# Substitutions in a minibinder against a Phycisphaerae glutamine amidotransferase domain-containing protein

The surface covered by the binder lay mostly near the target's C-terminus, along a helix and the largely looped tail that follows it. Part of a helix near the N-terminus and a loop from the middle of the chain completed the site. The target was a glutamine amidotransferase domain-containing protein from Phycisphaerae, and the sequence shown may be just one domain of it.

Target sequence: MATILVLQHSKVGAGRLGATLRDHAFTLDIRKVAIPVEQGGDPMPDSLDGYQGVLLLGGPAYPDQNDDWILKELDLIKEAHAKELPLIGICLGHQLIARALGGEVAKMDKPEWGFETVELTVPGQIDSSLGGIPWSCPQFQSHTYEVTTPPPGAVVLAKNDNCGVQIFRAGQRTFGFQFHFEADGTMLEFFEKTDADLMAEAGITSSHFRAQTIEHYDMFARVADRLCVNLVTYAFPFSSLTHA

Starting binder sequence: MKTTKERMEEKGQEAIGFLLRVDLSQFSSEEEFIRFVEELFELFLSDFDPSDPDYIRIKKNILARFRIFFRKLR

Co-folded model of the target and the binder:
């Protein structure tokens, strides 16, 4: 039985990536760790024993806070990375991986929200995990913090004009993604409803975003599905998966 | 010093990286694609004993991953 620990930091779930993991016969242990247990949250695991990988989702928390659950998550990130377990972080999760492994995070002057171009760096263009990914493509962004310094030794695989670290890879099996490739149409509607302040600060209206969606969603979704399949196909060691 | 198992797994990982770049439109069926995956695996691991239990396990694992890959992306 191959089980992935999923640390969920908001009402937003694992989306396309969760569905892809289930297609590969993974069981997902989803833990809502940003909600206190007495309010219906889930406890942080004490260790990664029994897990074959870790997925860290986005959320509204700030990556430089020192709440107890954040500090525990930083410890689990270090454990996952040291054990070379597949570790994938999205948005907040990407930022927490960078922080845990010696990188730096900071608040941006202006948030990045909506469909924005992401461009592979030369290392990203040749990285084995990104085969078939277009060198320039739209991705969905919703963030006010960024990774300003990736972990020591990490390779930046993608960037754009708004944010210099859109994808990084640390070692063989640790990946961070600033953008929300996991998001489907329902999740995009949820972001639009919940992010009004971020949208206003980014200068994006709902009508603007809906026009972006008409223009970009199909390419976004195709690339997002490819990226999910690539990660699940590439990132896991041979001892983690058994398919019939 | 890397074990034989570790060296096999490194070659398997290299094969996966190559396969992620393959143009799926070149194949008329899943069976045709999976035969290609099998042949490529055997080429990348040509220095190893195909009767080794680790070789067999890694091969089965890669074939299974790429069946899902093909079905999802074709």
């Amino acid at each position: 039985m191959a089980t992935i620990l999923v640390l969920q930091h908001s009402k937003v779930g694992a989306g396309r990536l969760g569905a892809t993991l289930r297609d590969h016969a993974f069981t997902l242990d989803i833990r809502k760790v940003a909600i206190p247990v007495e309010q219906g949250g889930d406890p942080m695991p004490d260790s990664l024993d029994g897990y074959q990988g870790v997925l860290l989702l986005g959320g509204p928390a700030y990556p430089d806070q020192n709440d107890d659950w954040i500090l525990k998550e930083l410890d689990l990130i270090k454990e996952a990375h040291a054990k070379e377990l597949p570790l994938i972080g999205i948005c907040l999760g990407h930022q927490l991986i960078a922080r845990a492994l010696g990188g730096e995070v900071a608040k941006m002057d202006k948030p990045e929200w909506g469909f924005e171009t992401v461009e592979l760096t030369v290392p990203g263009q040749i990285d084995s995990s990104l085969g078939g990914i277009p060198w320039s493509c739209p991705q969905f962004q919703s963030h006010t913090y960024e990774v300003t310094t990736p972990p020591p030794g990490a390779v930046v695989l993608a960037k754009n004009d708004n944010c210099g670290v859109q994808i990084f890879r640390a070692g063989q099996r640790t990946f961070g993604f600033q953008f929300h490739f996991e998001a489907d149409g329902t999740m995009l509607e949820f972001f639009e409803k919940t992010d009004a302040d971020l949208m206003a600060e980014a200068g994006i209206t709902s009508s603007h975003f809906r026009a972006q969606t008409i223009e970009h969603y199909d390419m976004f979704a195709r690339v997002a599905d490819r990226l999910c399949v690539n990660l699940v196909t590439y990132a896991f060691p041979f001892s983690s998966l058994t398919h019939a | 010093m890397k074990t034989t198992k570790e060296r096999m797994e490194e070659k398997g990982q290299e094969a996966i990286g190559f396969l992620l770049r393959v143009d799926l439109s070149q194949f008329s069926s899943e069976e045709e694609f999976i035969r290609f995956v099998e042949e490529l695996f055997e080429l990348f691991l040509s220095d190893f004993d195909p009767s080794d239990p680790d070789y067999i396990r890694i091969k089965k694992n890669i074939l299974a991953r790429f069946r899902i890959f093909f079905r999802k992306l074709r």

All structures and binding outcomes described here were predicted computationally, and none was measured.

The 74-residue binder met the target with its first and third helices. On helix 1, Ile16 and Leu20 lay against the target's Thr233 and Tyr234. On helix 3, Ile58, Asn61, Ile62 and Arg65 gathered around the target's Phe238, while Phe69 and Leu73 covered the target's Arg226 and Val229. Each design was made from, and compared with, the best one so far, called the reference.

## Design 1: positions 16 and 64

Tyrosine in place of Ile16, with asparagine in place of Ala64, was predicted to be very harmful. Ile16 had rested against the target's Thr233, Tyr234 and Phe238, whereas Ala64 on helix 3 had no consistent contact. The variant could not be placed reliably on the target. A bulky ring may not fit the space that suited isoleucine, although the two substitutions were not tested separately. The starting binder remained the reference.

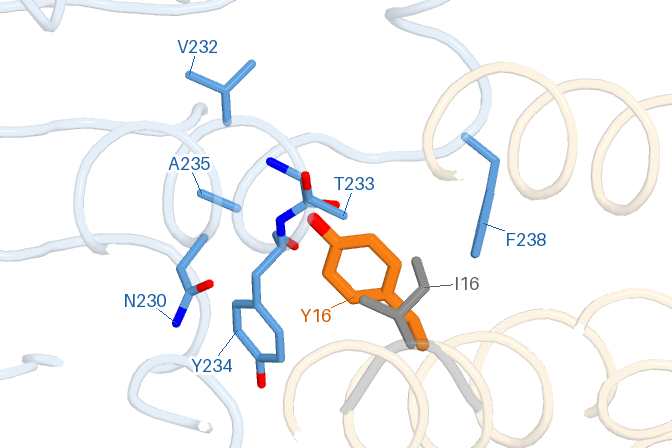
Tyrosine (orange) in place of Ile16 (gray), overlaid on the earlier pose, with target residues including Thr233, Tyr234 and Phe238 in blue. Dashes in these pictures mark polar contacts in a single prediction; the text follows the consensus of the predictions, so the two can differ.

## Design 2: positions 62 and 68

With valine in place of Ile62 and threonine in place of Ile68, the design came out behind in the prediction. Both helix 3 positions kept their partners, the target's Phe238 for position 62 and its His24 for position 68. The smaller side chains probably buried less nonpolar surface against these rings. Neither was kept.

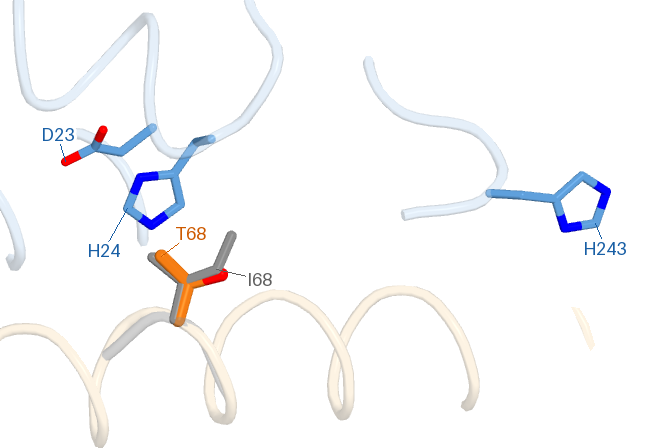
Threonine in place of Ile68, near the target's Asp23, His24 and His243.

## Design 3: positions 4 and 61

Computed binding went up with valine in place of Thr4 and serine in place of Asn61. Position 4, on helix 1, had no lasting contact with the target in either form. Asn61 had hydrogen-bonded to the backbone of the target's Phe238 and leaned on that residue and Leu241, while the shorter serine only grazed them. These reduced contacts do not explain the gain. The design became the reference, with both substitutions.

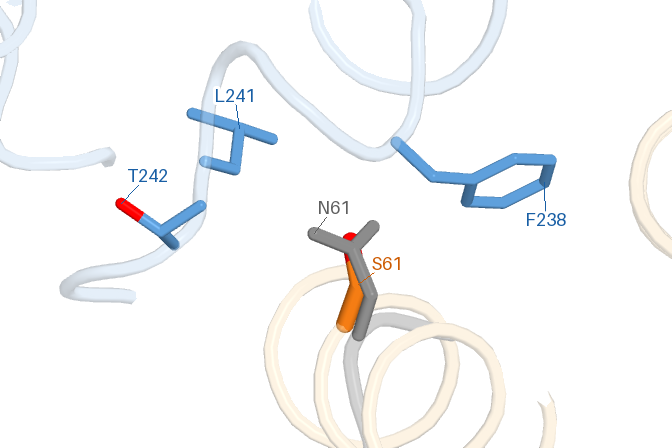
Serine in place of Asn61, beside the target's Phe238, Leu241 and Thr242.

## Design 4: positions 7 and 57

Glutamine in place of Arg7 and methionine in place of Arg57 were together predicted to be advantageous. Position 7 on helix 1 stayed out of the interface. On helix 3, Arg57 had donated a hydrogen bond to the backbone of the target's Phe238, and methionine instead lay along the target's Phe238, Ser239 and Thr242. The binder's Ser61 also settled against that phenylalanine and bonded to its backbone.

A flexible, nonpolar side chain plausibly suited this part of the tail, especially with serine supplying the backbone bond, but a contribution from position 7 cannot be excluded. Both substitutions were carried forward.

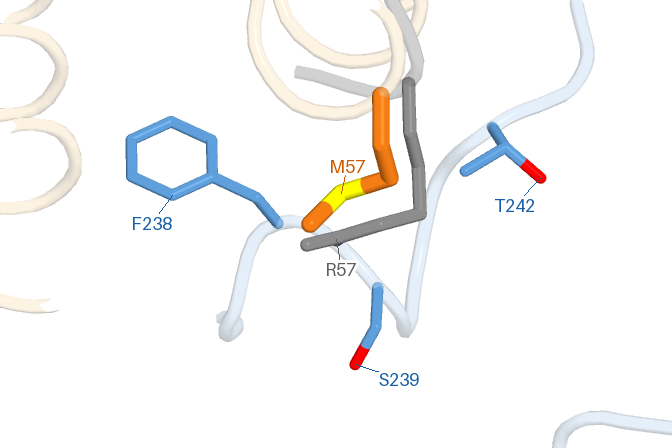
Methionine in place of Arg57, with the target's Phe238, Ser239 and Thr242.

## Design 5: positions 65 and 69

The design with lysine in place of Arg65 and histidine in place of Phe69 was expected to be a much weaker binder. Arg65 had hydrogen-bonded to the target backbone at Thr233, Phe236 and Pro237. Lysine bonded to Val232, Thr233 and Phe236 instead, and no longer lay against the target's Phe238. Histidine kept the phenylalanine's contact with the target's Val229 but lost Arg226. Elsewhere, the binder's Leu20 left the target's Thr233, and Ser61 lost a bond to the target backbone at Leu241.

Lysine lacks arginine's broad, flat group of hydrogen-bond donors, and histidine is smaller and more polar than phenylalanine, so either could have loosened the fit. The reference was unchanged.

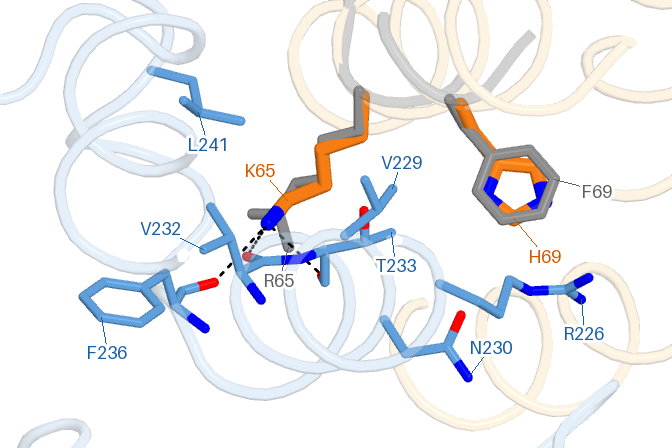
Lysine in place of Arg65 and histidine in place of Phe69, among target residues including Arg226, Val229, Thr233 and Phe236.

## Design 6: positions 16 and 67

Leucine in place of Ile16, paired with alanine in place of Arg67, sent computed binding sharply down. Leucine still touched the target's Tyr234 and Phe238 but missed Thr233. The binder's Leu20 also lost that threonine, and its Lys72 came away from the target's Val229. Position 67 on helix 3 had no regular target partner before or after.

Because leucine and isoleucine are the same size, the result suggests that shape mattered at position 16, which would also fit the tyrosine result. An indirect effect of losing Arg67 remains possible. The pair was discarded.

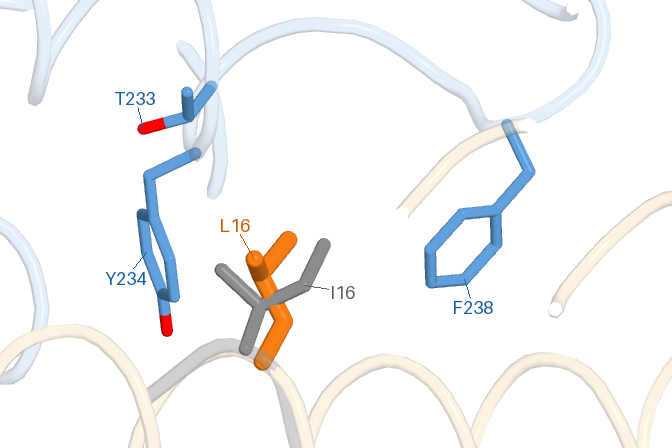
Leucine in place of Ile16, facing the target's Thr233, Tyr234 and Phe238.

## Design 7: positions 57 and 58

Asparagine in place of Met57 and tryptophan in place of Ile58 left the design far behind in the prediction. Asparagine gave up methionine's contacts with the target's tail, while tryptophan stayed against the target's Phe238. That phenylalanine lost its contact with the binder's Glu9 and its backbone bond to Ser61. The binder's Leu20 traded the target's Thr233 for Ser129, and its Lys5 reached the target's Ser239. Less coverage at position 57 and crowding at position 58 may both have contributed, and neither substitution was retained.

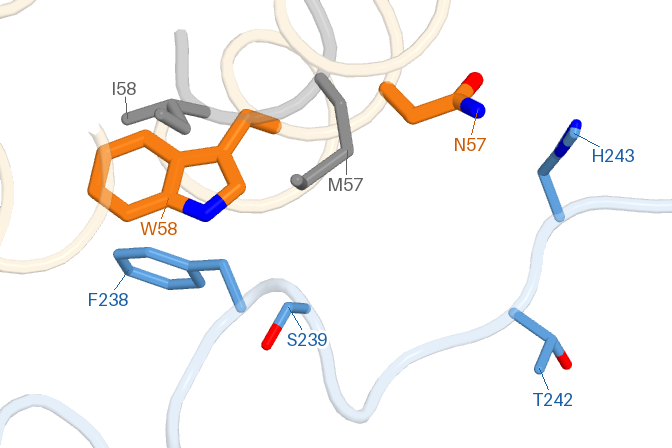
Asparagine in place of Met57 and tryptophan in place of Ile58, by the target's Phe238, Ser239, Thr242 and His243.

## Design 8: position 20

On its own, tyrosine in place of Leu20 was predicted to be severely damaging. Leucine had fitted against the target's Asn230, Thr233 and Tyr234, with its backbone hydrogen-bonded to the target's Arg226. With tyrosine, no dependable binding arrangement emerged. The long, rigid ring was probably too large for a position so close to the target helix. Leucine stayed.

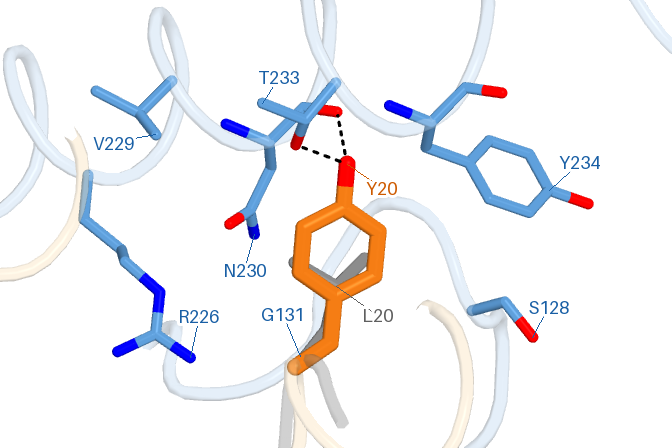
Tyrosine in place of Leu20, with target residues including Arg226, Asn230, Thr233 and Tyr234.

## Design 9: positions 58 and 66

Computed binding fell steeply with tyrosine in place of Ile58 and asparagine in place of Phe66. In the reference, these helix 3 residues had touched the target's Phe238 and Thr233, respectively. The variant's placement was too uncertain to assign contacts. An aromatic ring may again have crowded position 58, while asparagine removed a large hydrophobic group that could also have supported the binder's fold. The reference stood.

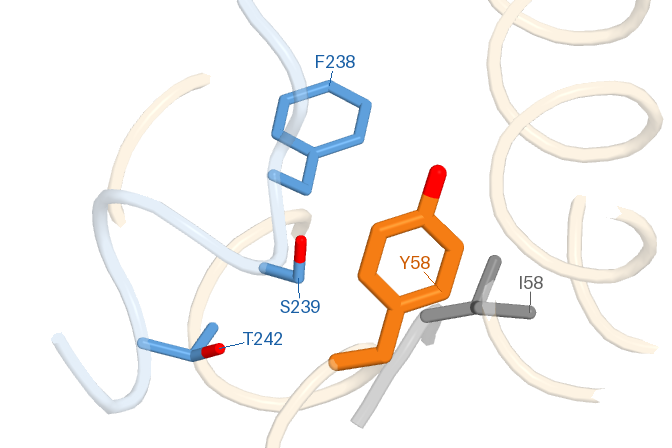
Tyrosine in place of Ile58, near the target's Phe238, Ser239 and Thr242.

## Design 10: position 39

Lysine in place of Glu39 was predicted to be harmless, leaving the design about level with the reference. Neither side chain at this helix 2 position engaged the target consistently, which probably explains why reversing the charge mattered so little. The substitution was not carried forward.

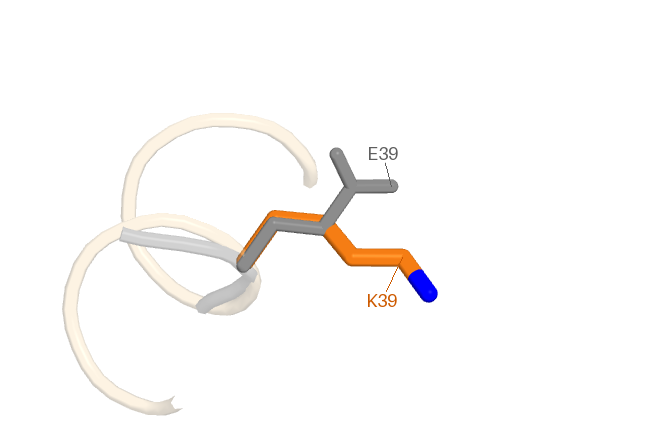
Lysine in place of Glu39, with no target residue near enough to show.

## Design 11: position 15

With leucine in place of Ala15, the design came out ahead in the prediction. Neither residue made a persistent target contact, but farther along helix 1, Leu20 picked up the target's Ser129. The larger side chain may have improved packing within the binder and adjusted how the helix lay on the target. This design became the reference.

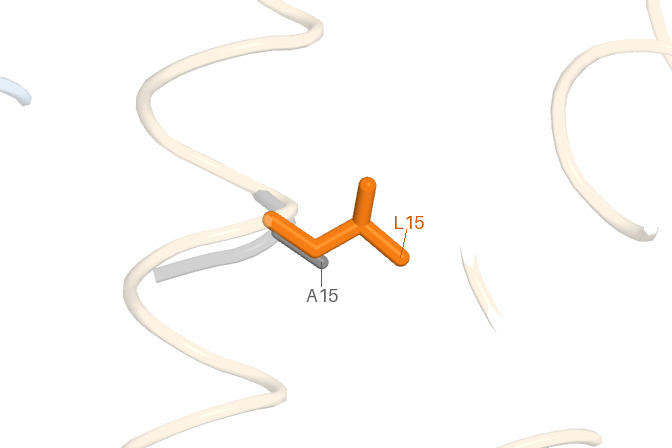
Leucine in place of Ala15, with no target residue within drawing range.

## Design 12: positions 13 and 58

Asparagine in place of Gln13, combined with tryptophan in place of Ile58, was expected to give a far weaker binder. Gln13 on helix 1 had lain against the target's Tyr234 and hydrogen-bonded to its backbone. Asparagine, one carbon shorter, lost both interactions and merely brushed the target's Gln172.

Tryptophan still met the target's Phe238, but the binder's Glu9 again left that ring, this time forming a salt bridge with the target's Arg173. The binder's Met57 and Phe69 lost the target's Ser239 and Arg226, respectively, although its Arg21 gained the target's Ile126. Short reach at position 13 and excess bulk at position 58 are both plausible causes. Both substitutions were dropped.

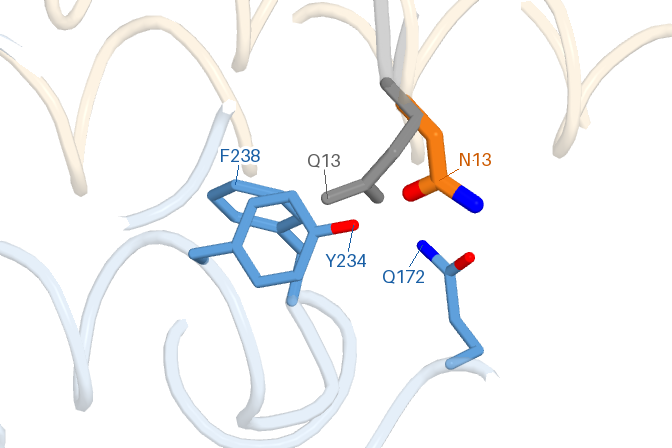
Asparagine in place of Gln13, with the target's Gln172, Tyr234 and Phe238.

## Design 13: positions 13 and 20

Arginine in place of Gln13 and glutamate in place of Leu20 were predicted to be highly damaging as a pair. Both original residues had touched the target's Tyr234, and the variant found no trustworthy position on the target. Burying a carboxylate where leucine had sat would probably be costly, and arginine may have been unable to reproduce glutamine's backbone bond. The reference was retained.

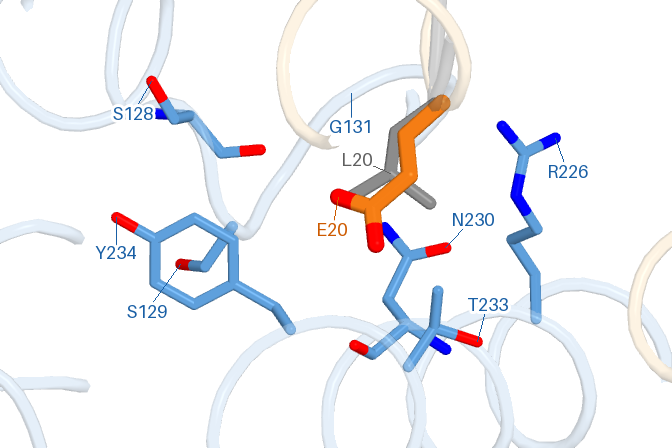
Glutamate in place of Leu20, overlaid on the earlier pose, near target residues including Ser129, Asn230, Thr233 and Tyr234.

## Design 14: position 40

Methionine in place of Leu40 was predicted to be helpful. This helix 2 position had no sustained contact with the target in either design, so the contacts offer no explanation, though a change in the binder's internal packing is possible. Met40 joined the reference.

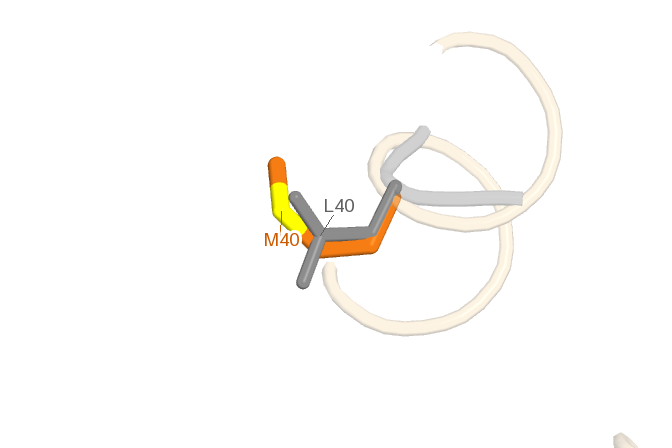
Methionine in place of Leu40, with no target residue close enough to appear.

## Design 15: position 65

Computed binding dropped greatly with methionine in place of Arg65. Arginine had bonded to the target backbone at Thr233, Phe236 and Pro237 while resting against Thr233, Phe238 and Leu241. Without it, the complex could not be modelled with confidence. Methionine is long but has no side-chain donors for backbone carbonyls. Together with the lysine design, this suggests that the site depended on arginine's particular arrangement of donors. Arg65 was kept.

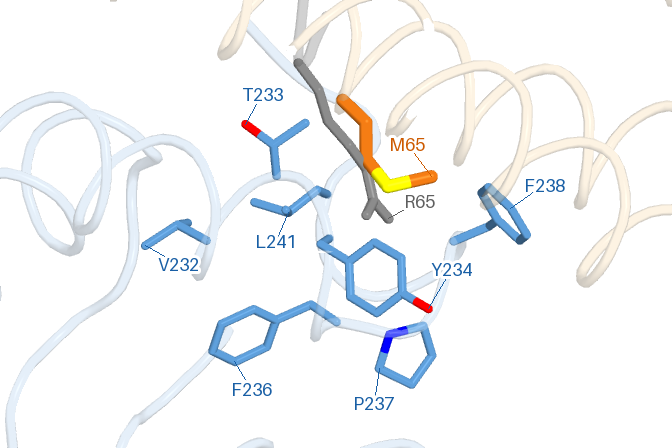
Methionine in place of Arg65, overlaid on the earlier pose, with target residues including Thr233, Phe236, Pro237 and Phe238.

## Design 16: positions 13 and 51

The design with tryptophan in place of Gln13 and threonine in place of Ser51 came out far behind in the prediction. Tryptophan spread over the target's Tyr234, Phe236, Pro237 and Phe238 but lost the hydrogen bond to the Tyr234 backbone. Position 51, in a loop, remained outside the interface. The binder's Arg21 gained a bond to the target backbone at Ile126, and its Leu20 lost the target's Ser129.

Broader contact apparently could not replace glutamine's bond, a reading consistent with the other designs at position 13, although each carried a second substitution. Neither change was adopted.

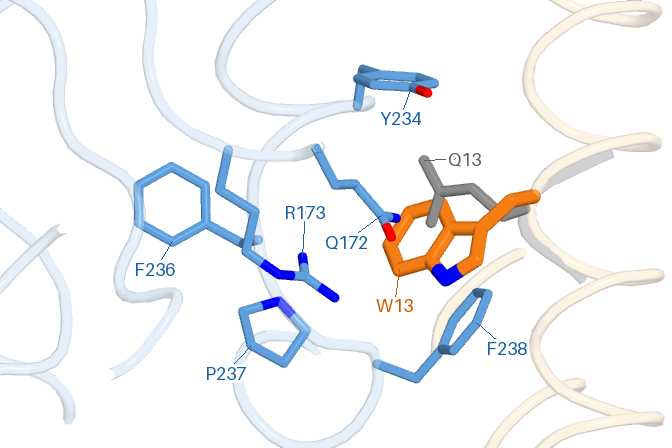
Tryptophan in place of Gln13, among target residues including Tyr234, Phe236, Pro237 and Phe238.

## The final design

Design 14 was the best overall and came out far ahead of the starting binder in the prediction. It carried valine in place of Thr4, glutamine in place of Arg7, leucine in place of Ala15, methionine in place of both Leu40 and Arg57, and serine in place of Asn61. Its interface was predicted with confidence.

Final binder sequence: MKTVKEQMEEKGQELIGFLLRVDLSQFSSEEEFIRFVEEMFELFLSDFDPSDPDYIMIKKSILARFRIFFRKLR

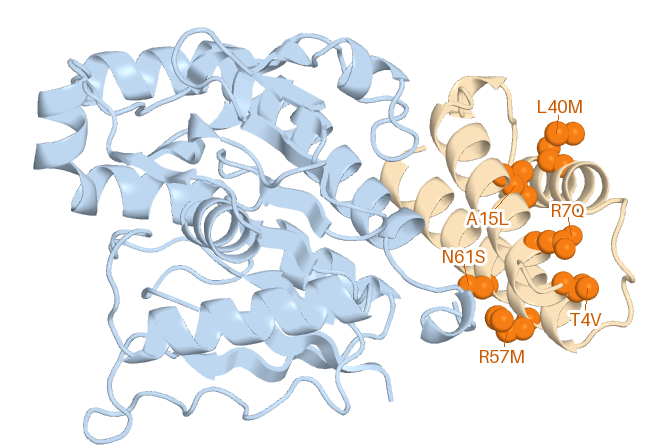
The whole final complex, with the target in pale blue, the binder in pale orange and side chains that differ from the start as orange spheres.

## What this target wants from a binder

The predictions favored closely fitted hydrophobic side chains around the target's Thr233, Tyr234 and Phe238, combined with hydrogen bonds to the nearby backbone. The clearest evidence, from single substitutions, supported the binder's Arg65 as a donor to that backbone and Leu20 as an aliphatic contact with the target helix.

Paired substitutions pointed, less directly, to glutamine at binder position 13, isoleucine at 16, 58, 62 and 68, and phenylalanine at 66 and 69. Along the target's tail, the favored designs had flexible, nonpolar Met57 and small, polar Ser61. Leu15 and Met40 each improved computed binding without a consistent target contact, so positions outside the interface also deserve attention.

The predictions argued against aromatic bulk at binder positions 13, 16, 20 and 58, a negative charge at 20, smaller or more polar residues at the hydrophobic contacts of helix 3, and the loss of Arg65. Even conservative exchanges at positions 13, 16 and 65 appeared only in designs expected to bind much more weakly, which suggests that this surface selects for side-chain length and shape as well as chemical class.